# Antibody Fv recognition of a basic helix in an HTH cro/C1-type domain

## The starting design and how it sat

The target was an HTH cro/C1-type domain-containing protein from Bacillota. Domains of this family typically bind DNA through a helix-turn-helix. Structures and binding outcomes alike were computed by a prediction model, not measured, so whether any design here really binds is unknown.

Target sequence: MSYDRSRKMTLLCAAKVRSRICVCGKEQLEVAEWCLVSPRQVRNWIRKDTNISVSNLFNLADFLNCHPEDLVISHPMPKERE

Starting Fv, VH then VL: VH: QVQLVQSGAEVKKPGSSVKVSCKASGGTFSRAFISWVRQAPGQGLEWMGWIYPGLDQTNYAQKFQGRVIITADESSNTAYMELNSLKSEDTAVYYCAKYGYFPSSSGSRGDYSALDIWGQGTMVTVSS VL: DIVLTQTPLSLPVSLGDQASISCRSSQSLLDSNGNTYLHWYLQKPGQSPKLLIYKVSNRASGVPDRFSGSGSGTDFTLKISRVEAEDLGVYFCSQDILDPGYTFGAGTKLELK

Here is the predicted structure of the unmutated complex.
């Protein structure tokens, strides 16, 4: 058995968060209050794939009744300058 | 119904600072989302920044970064905008305004968006 | 910065006329979350701005149904079906899709002929 050593960038997936919010019948304000973040931060989470703190990821998954891994997506690491 | 009442007009000299207050009545600032917007005489509207008082978080327009400080005091339901190093072009009416929370009709969920409640404005005149 | 270009800058009308005000954005105001972040405000002489329309076409509380908003992406229109004296003033479009780059149009003055 071998394993892949490729490096990945794992981000919060905006589309998955948006979908879970809709399925759970939540409002962005409720997400903001639960996660203790500004309403603009919640807007950013559902706008594009972004970094997220571990604490926020777990609180968000708990509020949306799913696992943290259900809310993320992995991209290959960028190879170009920075 | 929330109302925003601002402090009175001020006359300032170049190089000084001004601090305008904005007091909420009929509600609290802890869940409010407040912007400051200014309007020079005979001109349009210019957004300066916002504050989310419940988390003491702010964001500023790049033009004002380093000169503006927006704060809030939850115990008095009052937000403040301080503008430093005043110049004559800072002569304007300064408004505080609260974001409304608007549910989404499409099920994409509501958010804070448009400024639905505005203070009466505070004229700040900068002259030597 | 997102530039909002309003036309016309001055709109002379008679009471009872239809009025139409255009706002064109330099970038799309449609967000991937499905919202379009274009709003309309009216500022009457000596008063603070007041919200008329949010997210393109939604009337704020207390706004008469003679006001309607439409548009998509980059091109937006505010219509007044029958202008009344209380409708006179300056109309601004606004966007809050970019944080911290929120902007307003230059305004359209609705005034009597």
């Amino acid at each position: 058995m071998s394993y892949d050593r490729s490096r990945k960038m794992t981000l919060l997936c905006a589309a998955k968060v948006r979908s879970r919010i809709c399925v759970c019948g939540k409002e962005q304000l409720e997400v903001a209050e639960w996660c203790l973040v500004s309403p603009r931060q919640v807007r950013n989470w559902i706008r594009k794939d972004t970094n997220i703190s571990v604490s926020n990821l777990f609180n968000l998954a708990d509020f949306l009744n799913c696992h943290p891994e259900d809310l993320v997506i992995s991209h290959p690491m960028p190879k170009e300058r920075e | 119904q929330v109302q925003l009442v601002q402090s009175g007009a001020e006359v300032k000299k170049p190089g000084s600072s001004v601090k305008v207050s904005c007091k909420a009545s009929g509600g609290t600032f802890s869940r409010a989302f407040i912007s400051w917007v200014r309007q020079a005489p005979g001109q349009g509207l210019e957004w300066m920044g916002w504050i989310y008082p419940g988390l003491d978080q702010t964001n500023y327009a790049q033009k004002f970064q380093g000169r503006v400080i927006i704060t809030a005091d939850e115990s008095s339901n009052t937000a403040y905008m301080e503008l430093n190093s005043l110049k004559s072009e800072d002569t304007a009416v300064y408004y505080c305004a609260k974001y409304g929370y608007f549910p989404s009709s499409s099920g994409s969920r509501g958010d804070y968006s448009a400024l639905d409640i505005w203070g009466q404005g505070t004229m700040v005149t900068v002259s030597s | 910065d997102i530039v909002l270009t309003q036309t016309p800058l001055s709109l002379p009308v008679s009471l009872g006329d239809q009025a139409s005000i255009s706002c064109r954005s330099s970038q799309s105001l449609l967000d991937s979350n499905g919202n379009t972040y274009l709003h309309w405000y009216l500022q009457k002489p000596g008063q603070s701005p007041k919200l008329l329309i949010y997210k393109v076409s939604n009337r704020a509380s207390g706004v008469p149904d003679r006001f309607s908003g439409s548009g998509s992406g980059t091109d937006f229109t505010l219509k007044i079906s029958r202008v009344e004296a209380e409708d006179l003033g300056v109309y601004f479009c606004s966007q809050d899709i970019l944080d911290p780059g929120y902007t307003f149009g230059a305004g359209t003055k609705l005034e009597l002929k």

Residues are numbered sequentially along each chain, not by an antibody scheme.

The modelled Fv sat on a strongly basic face of the target. Target residues R40, R43 and R47 lie along one helix, with E27, Q28, L29 and E33 to one side and a loop, L36 to S38, close by. The heavy chain covered the loop and the acidic side. VH R31 formed a salt bridge with target E33, VH F33 and W50 packed against target R40, and VH Y52 and L55 lay over the loop. In CDR-H3, VH Y101 reached target E27, Q28 and L29, while VH D111 paired with target R43. The light chain held the other end of the helix. VL D96 formed salt bridges with target R40 and R43, VL D31 formed one with target R47, and VL S32, Y37, I97 and Y102 added hydrogen bonds. This design was the first reference.

## CDR-H3 and its border with CDR-L1

The first mutant carried three CDR-H3 mutations, VH G107R, G110Y and D111H. Together they were predicted to be deleterious, so the reference stood. In the reference, G107 had no lasting contact with the target, G110 lightly touched target E27 and Q28, and D111 formed a salt bridge with target R43. The model did not settle on a reliable placement for the mutant, so its new contacts cannot be read. A plausible factor is that histidine gave up the firm negative charge facing R43, but the three mutations were not separated.

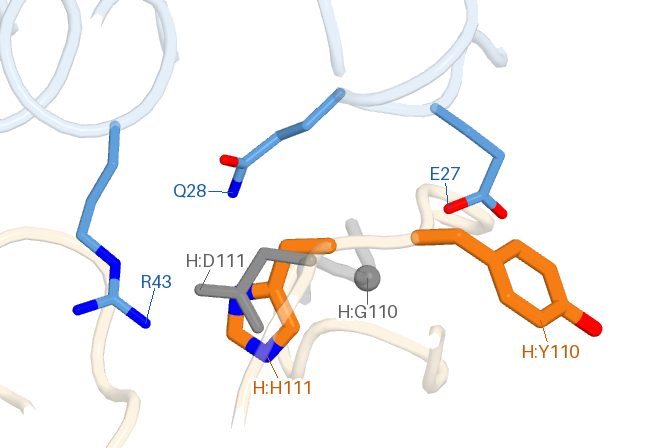
VH D111H and G110Y laid onto the earlier design's pose, with the old side chains gray, the new ones orange and target residues E27, Q28 and R43 blue. Throughout, dashed lines are the polar contacts of just the one model drawn; the text counts only contacts that most of the models share.

The second mutant paired VH R109Y in CDR-H3 with VL D31I in CDR-L1. It was predicted to be strongly deleterious, and the reference was kept. VH R109 had packed on target I21, and VL D31 had both packed on and formed a salt bridge with target R47. No dependable pose emerged for the mutant. Isoleucine, neither charged nor polar, was probably a poor partner for an arginine, though the share owed to R109Y is unknown.

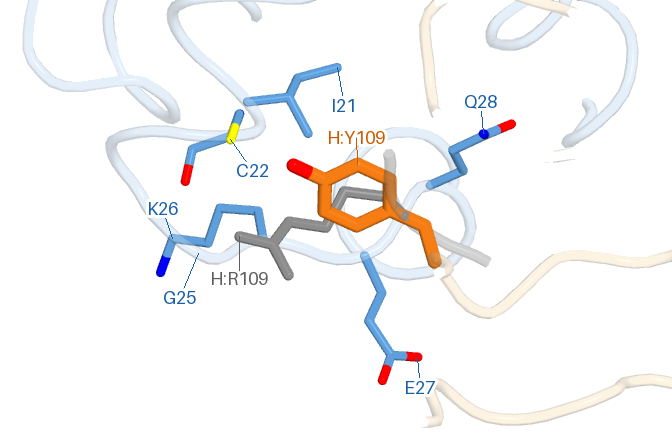
VH R109Y, shown with target residues I21, C22, G25, K26, E27 and Q28.

The third mutant combined VH D111S with VL D31Y and VL Y102P, the last in CDR-L3. The set was predicted to be deleterious, leaving the reference unchanged. Before mutation, the two aspartates formed salt bridges with target R43 and R47, and VL Y102 hydrogen-bonded to target R40. The replacements could not be placed with confidence. Serine at VH 111 carries no charge to answer R43, which may have contributed, but the light-chain mutations could equally have mattered.

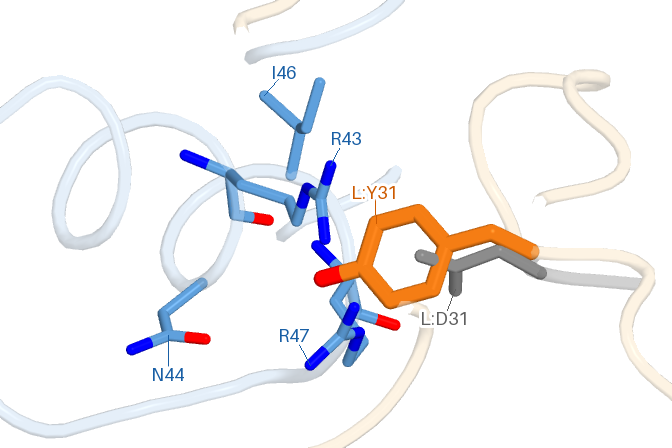
VL D31Y laid onto the earlier design's pose, near target residues R43, N44, I46 and R47.

## CDR-H1, CDR-H2 and the acidic side

The fourth mutant joined VH R31Y in CDR-H1 to VH Y101R and G110S in CDR-H3. It was predicted to be strongly deleterious and was not carried forward. VH R31 had formed a salt bridge with target E33. VH Y101 had packed on target E27 and L29, and its side chain had hydrogen-bonded to E27 and to the backbone of Q28. VH G110 made only slight contact there. The mutant's pose was too uncertain to show what replaced these contacts. Loss of the positive charge opposite E33 is one likely cost, though not an isolated one.

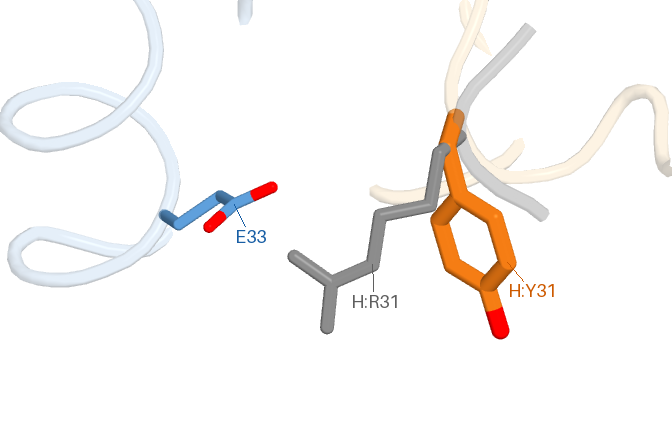
VH R31Y laid onto the earlier design's pose, facing target residue E33.

The fifth mutant carried VH Q57K in CDR-H2 and VH D111E in CDR-H3. This pair was predicted to be beneficial and became the new reference. K57 lightly touched target L36 and S38, where Q57 had touched only S38. E111 kept the acid near target R43 and also reached Q28, but without the clear salt bridge seen before. Elsewhere, VL N33 now packed on target R18 and VL D99 on R40, while VH Y52 lost S38, and VH Y112 and VL Y37 each lost a hydrogen bond to R43. With gains and losses this mixed, the contacts do not explain the improvement.

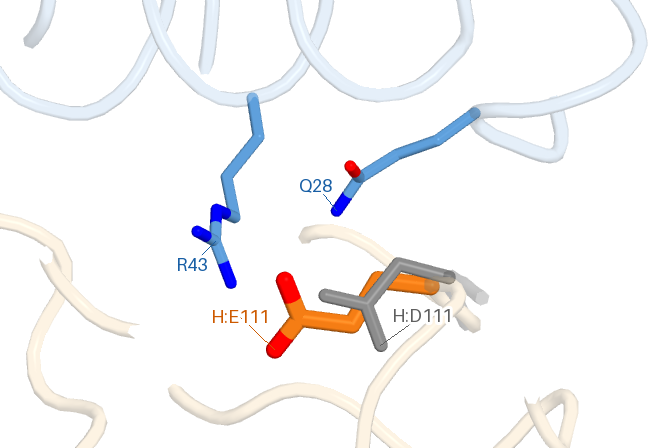
VH D111E, shown with target residues Q28 and R43.

The sixth mutant placed charge at two aromatic positions, with VH F33D in CDR-H1 and VH Y101K in CDR-H3. It was predicted to be strongly deleterious, and the reference held. VH F33 had packed on target R40. VH Y101 had packed on target E27 and L29, with side-chain hydrogen bonds to E27 and to the backbone of Q28 and L29. The modelled mutant had no trustworthy pose. Since aspartate near R40 and lysine near E27 both offer opposite charges, the likelier problem was the loss of aromatic surface.

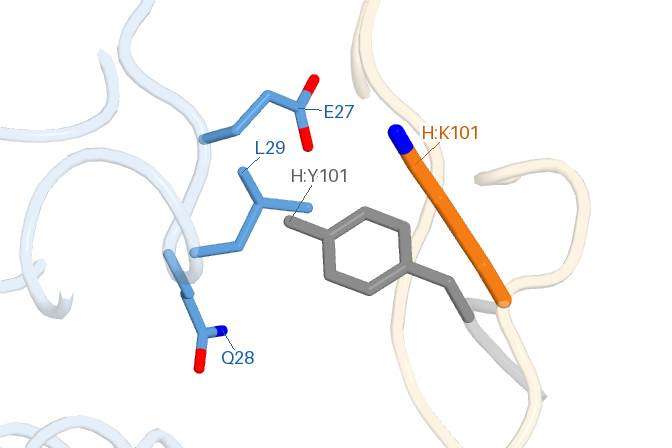
VH Y101K laid onto the earlier design's pose, near target residues E27, Q28 and L29.

The seventh mutant changed three neighbors in CDR-H3, VH R109Y, G110R and E111W. The combination was predicted to be strongly deleterious and was set aside. In the reference, VH R109 formed a salt bridge with target E27 and hydrogen-bonded to the backbone of G25, the backbone of VH G110 hydrogen-bonded to E27, and VH E111 sat near Q28 and R43. The mutant's placement was unreliable. Tyrosine could not preserve the charge pairing with E27, a probable contributor among three simultaneous changes.

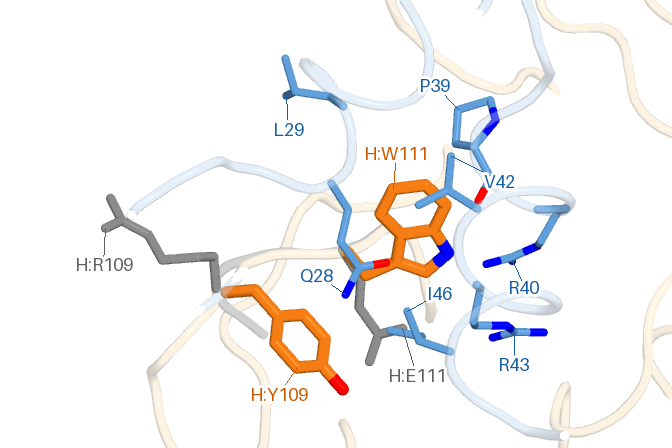
VH E111W and R109Y laid onto the earlier design's pose, with target residues Q28, L29, P39, R40, V42, R43 and I46.

## CDR-L3 over the arginine helix

The eighth mutant changed two CDR-L3 acids, with VL D96P and D99A. It was predicted to be strongly deleterious, so the reference did not change. VL D96 had formed salt bridges with target R40 and R43, and its backbone had hydrogen-bonded to R43. VL D99 had packed on R40. No firm pose was obtained afterward. Removing negative charge from beside two arginines is a reasonable explanation, although the pair does not show which acid mattered more.

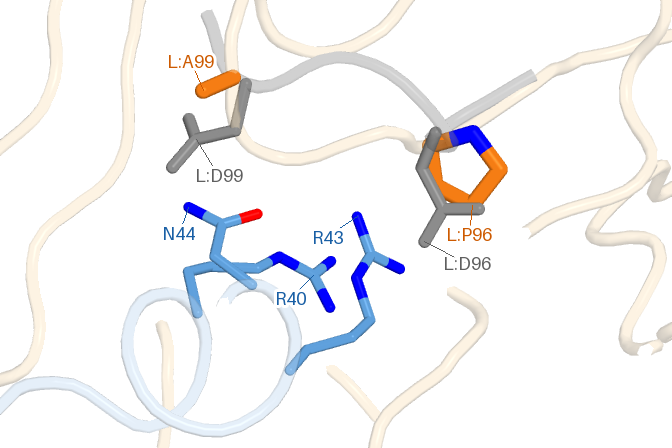
VL D96P and D99A laid onto the earlier design's pose, near target residues R40, R43 and N44.

The ninth mutant carried VL D31Y, D99M and Y102P. This set, too, was predicted to be strongly deleterious, and the reference remained in place. It removed the D31 salt bridge with target R47, the packing of D99 on R40 and the Y102 hydrogen bond to R40. What the new side chains did is unclear, because the model gave no settled arrangement. Methionine at VL 99 lacks the charge that suits R40, which may have added to the cost, but nothing here isolates it.

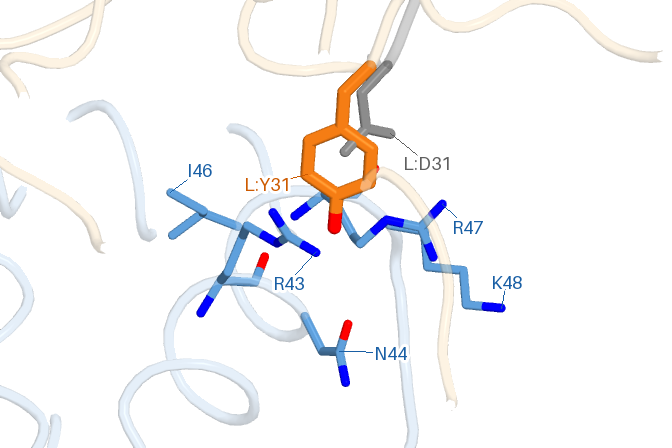
VL D31Y laid onto the earlier design's pose, with target residues R43, N44, I46, R47 and K48.

## CDR-H2 and the CDR-H3 approach to R40

The tenth mutant combined VH Y52F in CDR-H2 with VH Y99E and G110T in CDR-H3. It was predicted to be strongly beneficial and replaced the reference. F52 packed on target L29 as well as P39, whereas Y52 had packed only on P39. Y99 had made little contact with R40, but E99 formed a salt bridge with it. T110 kept the backbone hydrogen bond to E27. VH K57 now hydrogen-bonded to the backbone of L36 and packed on S38, and VH E111 hydrogen-bonded to Q28. In exchange, VH L55 lost V37, and VH Y101 lost its hydrogen bond to and packing on E27. The new opposite-charge pair at R40 is a likely source of the gain, though the three mutations came together.

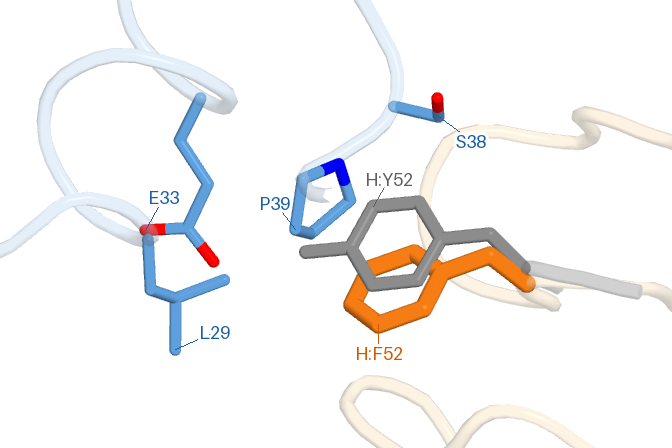
VH Y52F, shown with target residues L29, E33, S38 and P39.

## CDR-L1 at the far end of the helix

The eleventh mutant carried three CDR-L1 mutations, VL L30I, D31S and N33Y. They were predicted to be beneficial, and the mutant became the reference. Position 30 had no lasting target contact before or after. D31 had by then been packing on target R47 without a salt bridge, and S31 packed there too. N33 had packed on R18 alone, while Y33 covered R18, I46 and R47. VL S32 also gained a side-chain hydrogen bond to the backbone of I46, and VH K57 packed on V37. The larger aromatic surface at VL 33 probably helped, but it was not tested alone.

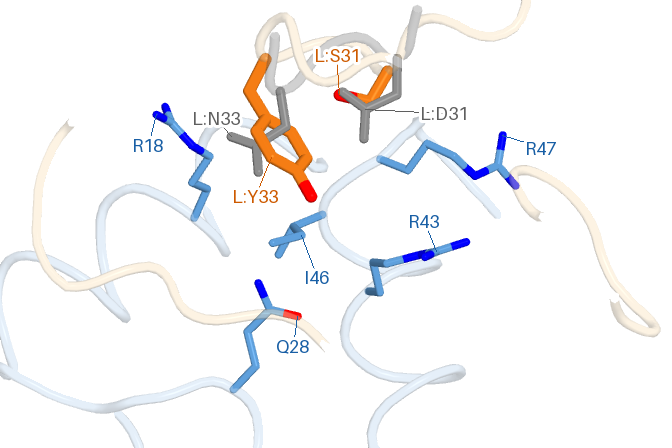
VL N33Y and D31S, shown with target residues R18, Q28, R43, I46 and R47.

The twelfth mutant paired VL Y33W with VL I97T. It was predicted to be neutral, so the reference was retained. W33 still packed on target R18 and I46 but no longer on R47. T97 kept its packing on R47 but lost the backbone hydrogen bond that I97 had made there. Tryptophan is also a large aromatic, which may be why so little changed overall.

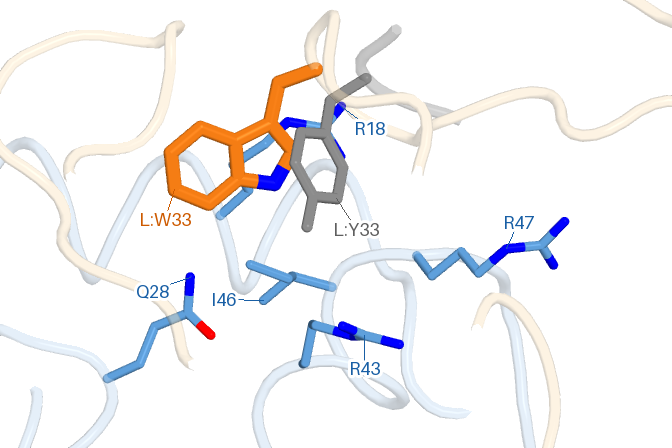
VL Y33W, shown with target residues R18, Q28, R43, I46 and R47.

## Charge and aromatic positions across both chains

The thirteenth mutant carried VH E99Y and S108K with VL Y102W. It was predicted to be strongly deleterious, and the reference stood. VH E99 had formed a salt bridge with target R40, VH S108 had lightly touched E27, and VL Y102 had lightly touched R40. The mutant yielded no pose that could be relied on. Tyrosine cannot replace the negative charge opposite R40, a plausible cause that the other two mutations leave unproven.

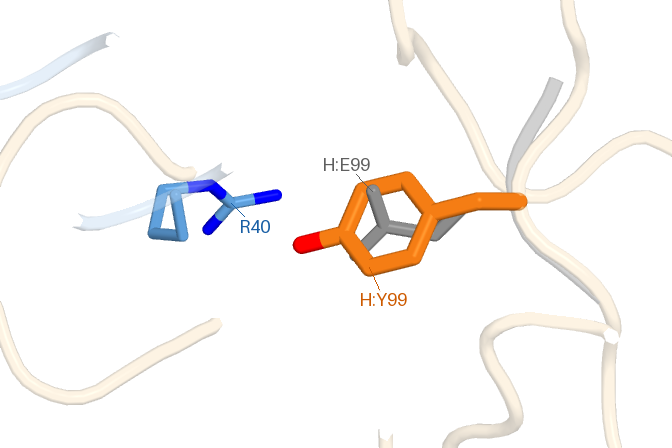
VH E99Y laid onto the earlier design's pose, near target residue R40.

The fourteenth mutant combined VL S32D, D96E and I97R. It was predicted to be deleterious and was not adopted. The S32 hydrogen bonds to target I46 and R47 were gone, and D32 made only slight contact with R47 and K48. E96 kept the salt bridges with R40 and R43 and the backbone hydrogen bond to R43. R97 kept its backbone hydrogen bond to R47 but brought a like charge close to it. That repulsion may have contributed, alongside the lost S32 contacts.

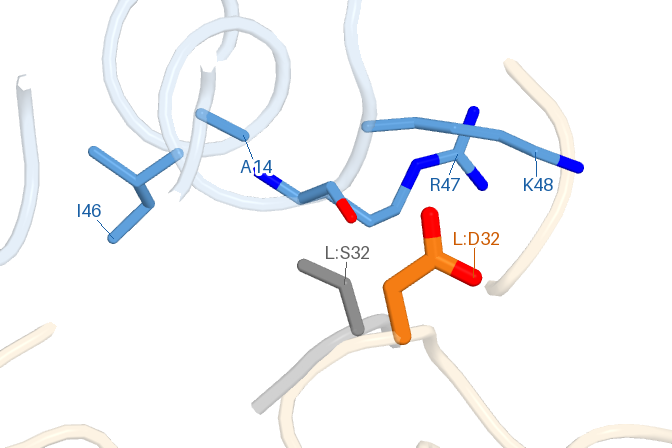
VL S32D, shown with target residues A14, I46, R47 and K48.

The fifteenth mutant carried VH F33N, E99D and Y101F. It was predicted to be strongly deleterious, leaving the reference as it was. F33 had packed on target P39 and R40, whereas N33 only grazed R40. D99 preserved the salt bridge with R40, and F101 packed on L29. VH L55 gained V37 but lost A32, VH F52 lost L29, and VH K57 lost its hydrogen bond to the backbone of L36. Loss of the aromatic side chain at VH 33 is the most likely cause, though it was not isolated.

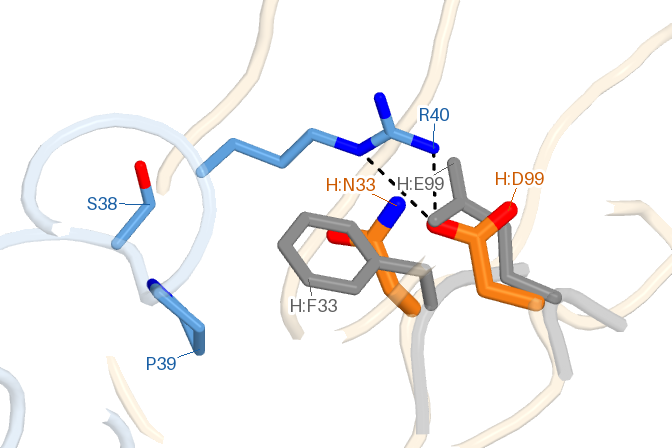
VH F33N and E99D, shown with target residues S38, P39 and R40.

## The best design overall

The eleventh mutant remained the best, and it was predicted to be strongly beneficial relative to the starting design. It differed from the start by VH Y52F, Q57K, Y99E, G110T and D111E, and by VL L30I, D31S and N33Y.

Best Fv, VH then VL: VH: QVQLVQSGAEVKKPGSSVKVSCKASGGTFSRAFISWVRQAPGQGLEWMGWIFPGLDKTNYAQKFQGRVIITADESSNTAYMELNSLKSEDTAVYYCAKEGYFPSSSGSRTEYSALDIWGQGTMVTVSS VL: DIVLTQTPLSLPVSLGDQASISCRSSQSLISSYGNTYLHWYLQKPGQSPKLLIYKVSNRASGVPDRFSGSGSGTDFTLKISRVEAEDLGVYFCSQDILDPGYTFGAGTKLELK

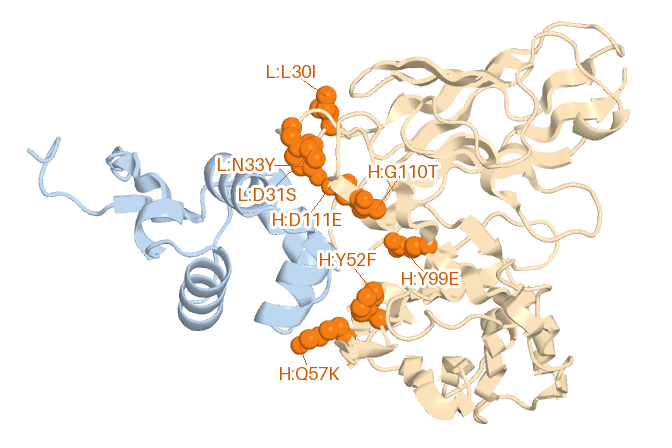
The whole final complex, with the target pale blue, the binder pale orange and the side chains that differ from the start shown as orange spheres.

## What this target wants from a binder

The predictions favor a binder that answers the target's arginines with acids. VL D96 sat between R40 and R43, and VH E99 paired with R40. Glutamate at VL 96 and aspartate at VH 99 kept those salt bridges, although both came in mutants that fared worse. At VH 111, glutamate came with a gain, while histidine, serine and tungsten-free choices aside, every uncharged or weakly charged replacement tried came in a losing set. That last sentence was garbled: the losing replacements at VH 111 were histidine, serine and tryptophan. Acids at VL 99 also appear useful, since alanine and methionine there both came in losing sets.

The acidic side calls for the reverse. VH R31 matched target E33, and its one replacement, tyrosine, came in a losing mutant.

Aromatic side chains suit the surfaces between these charges. VH F33 covered P39 and R40, and both aspartate and asparagine there accompanied large predicted losses. VH F52 lay over L29 and P39. At VL 33, tyrosine or tryptophan spread over R18 and I46. VH Y101 is less certain: arginine, lysine and phenylalanine all came in losing sets, yet phenylalanine still packed on L29.

Near the loop, VH K57 suited the backbone of L36. Near R47, VL S32 favored a small polar side chain, and VL 97 tolerated threonine. VL 31 did not need an acid, since serine came with a gain. The main things to avoid are a positive charge at VL 97, loss of the acids facing R40 and R43, and loss of the aromatic at VH 33. Most of these lessons rest on mutations made together, so they are best treated as predicted preferences to test one at a time.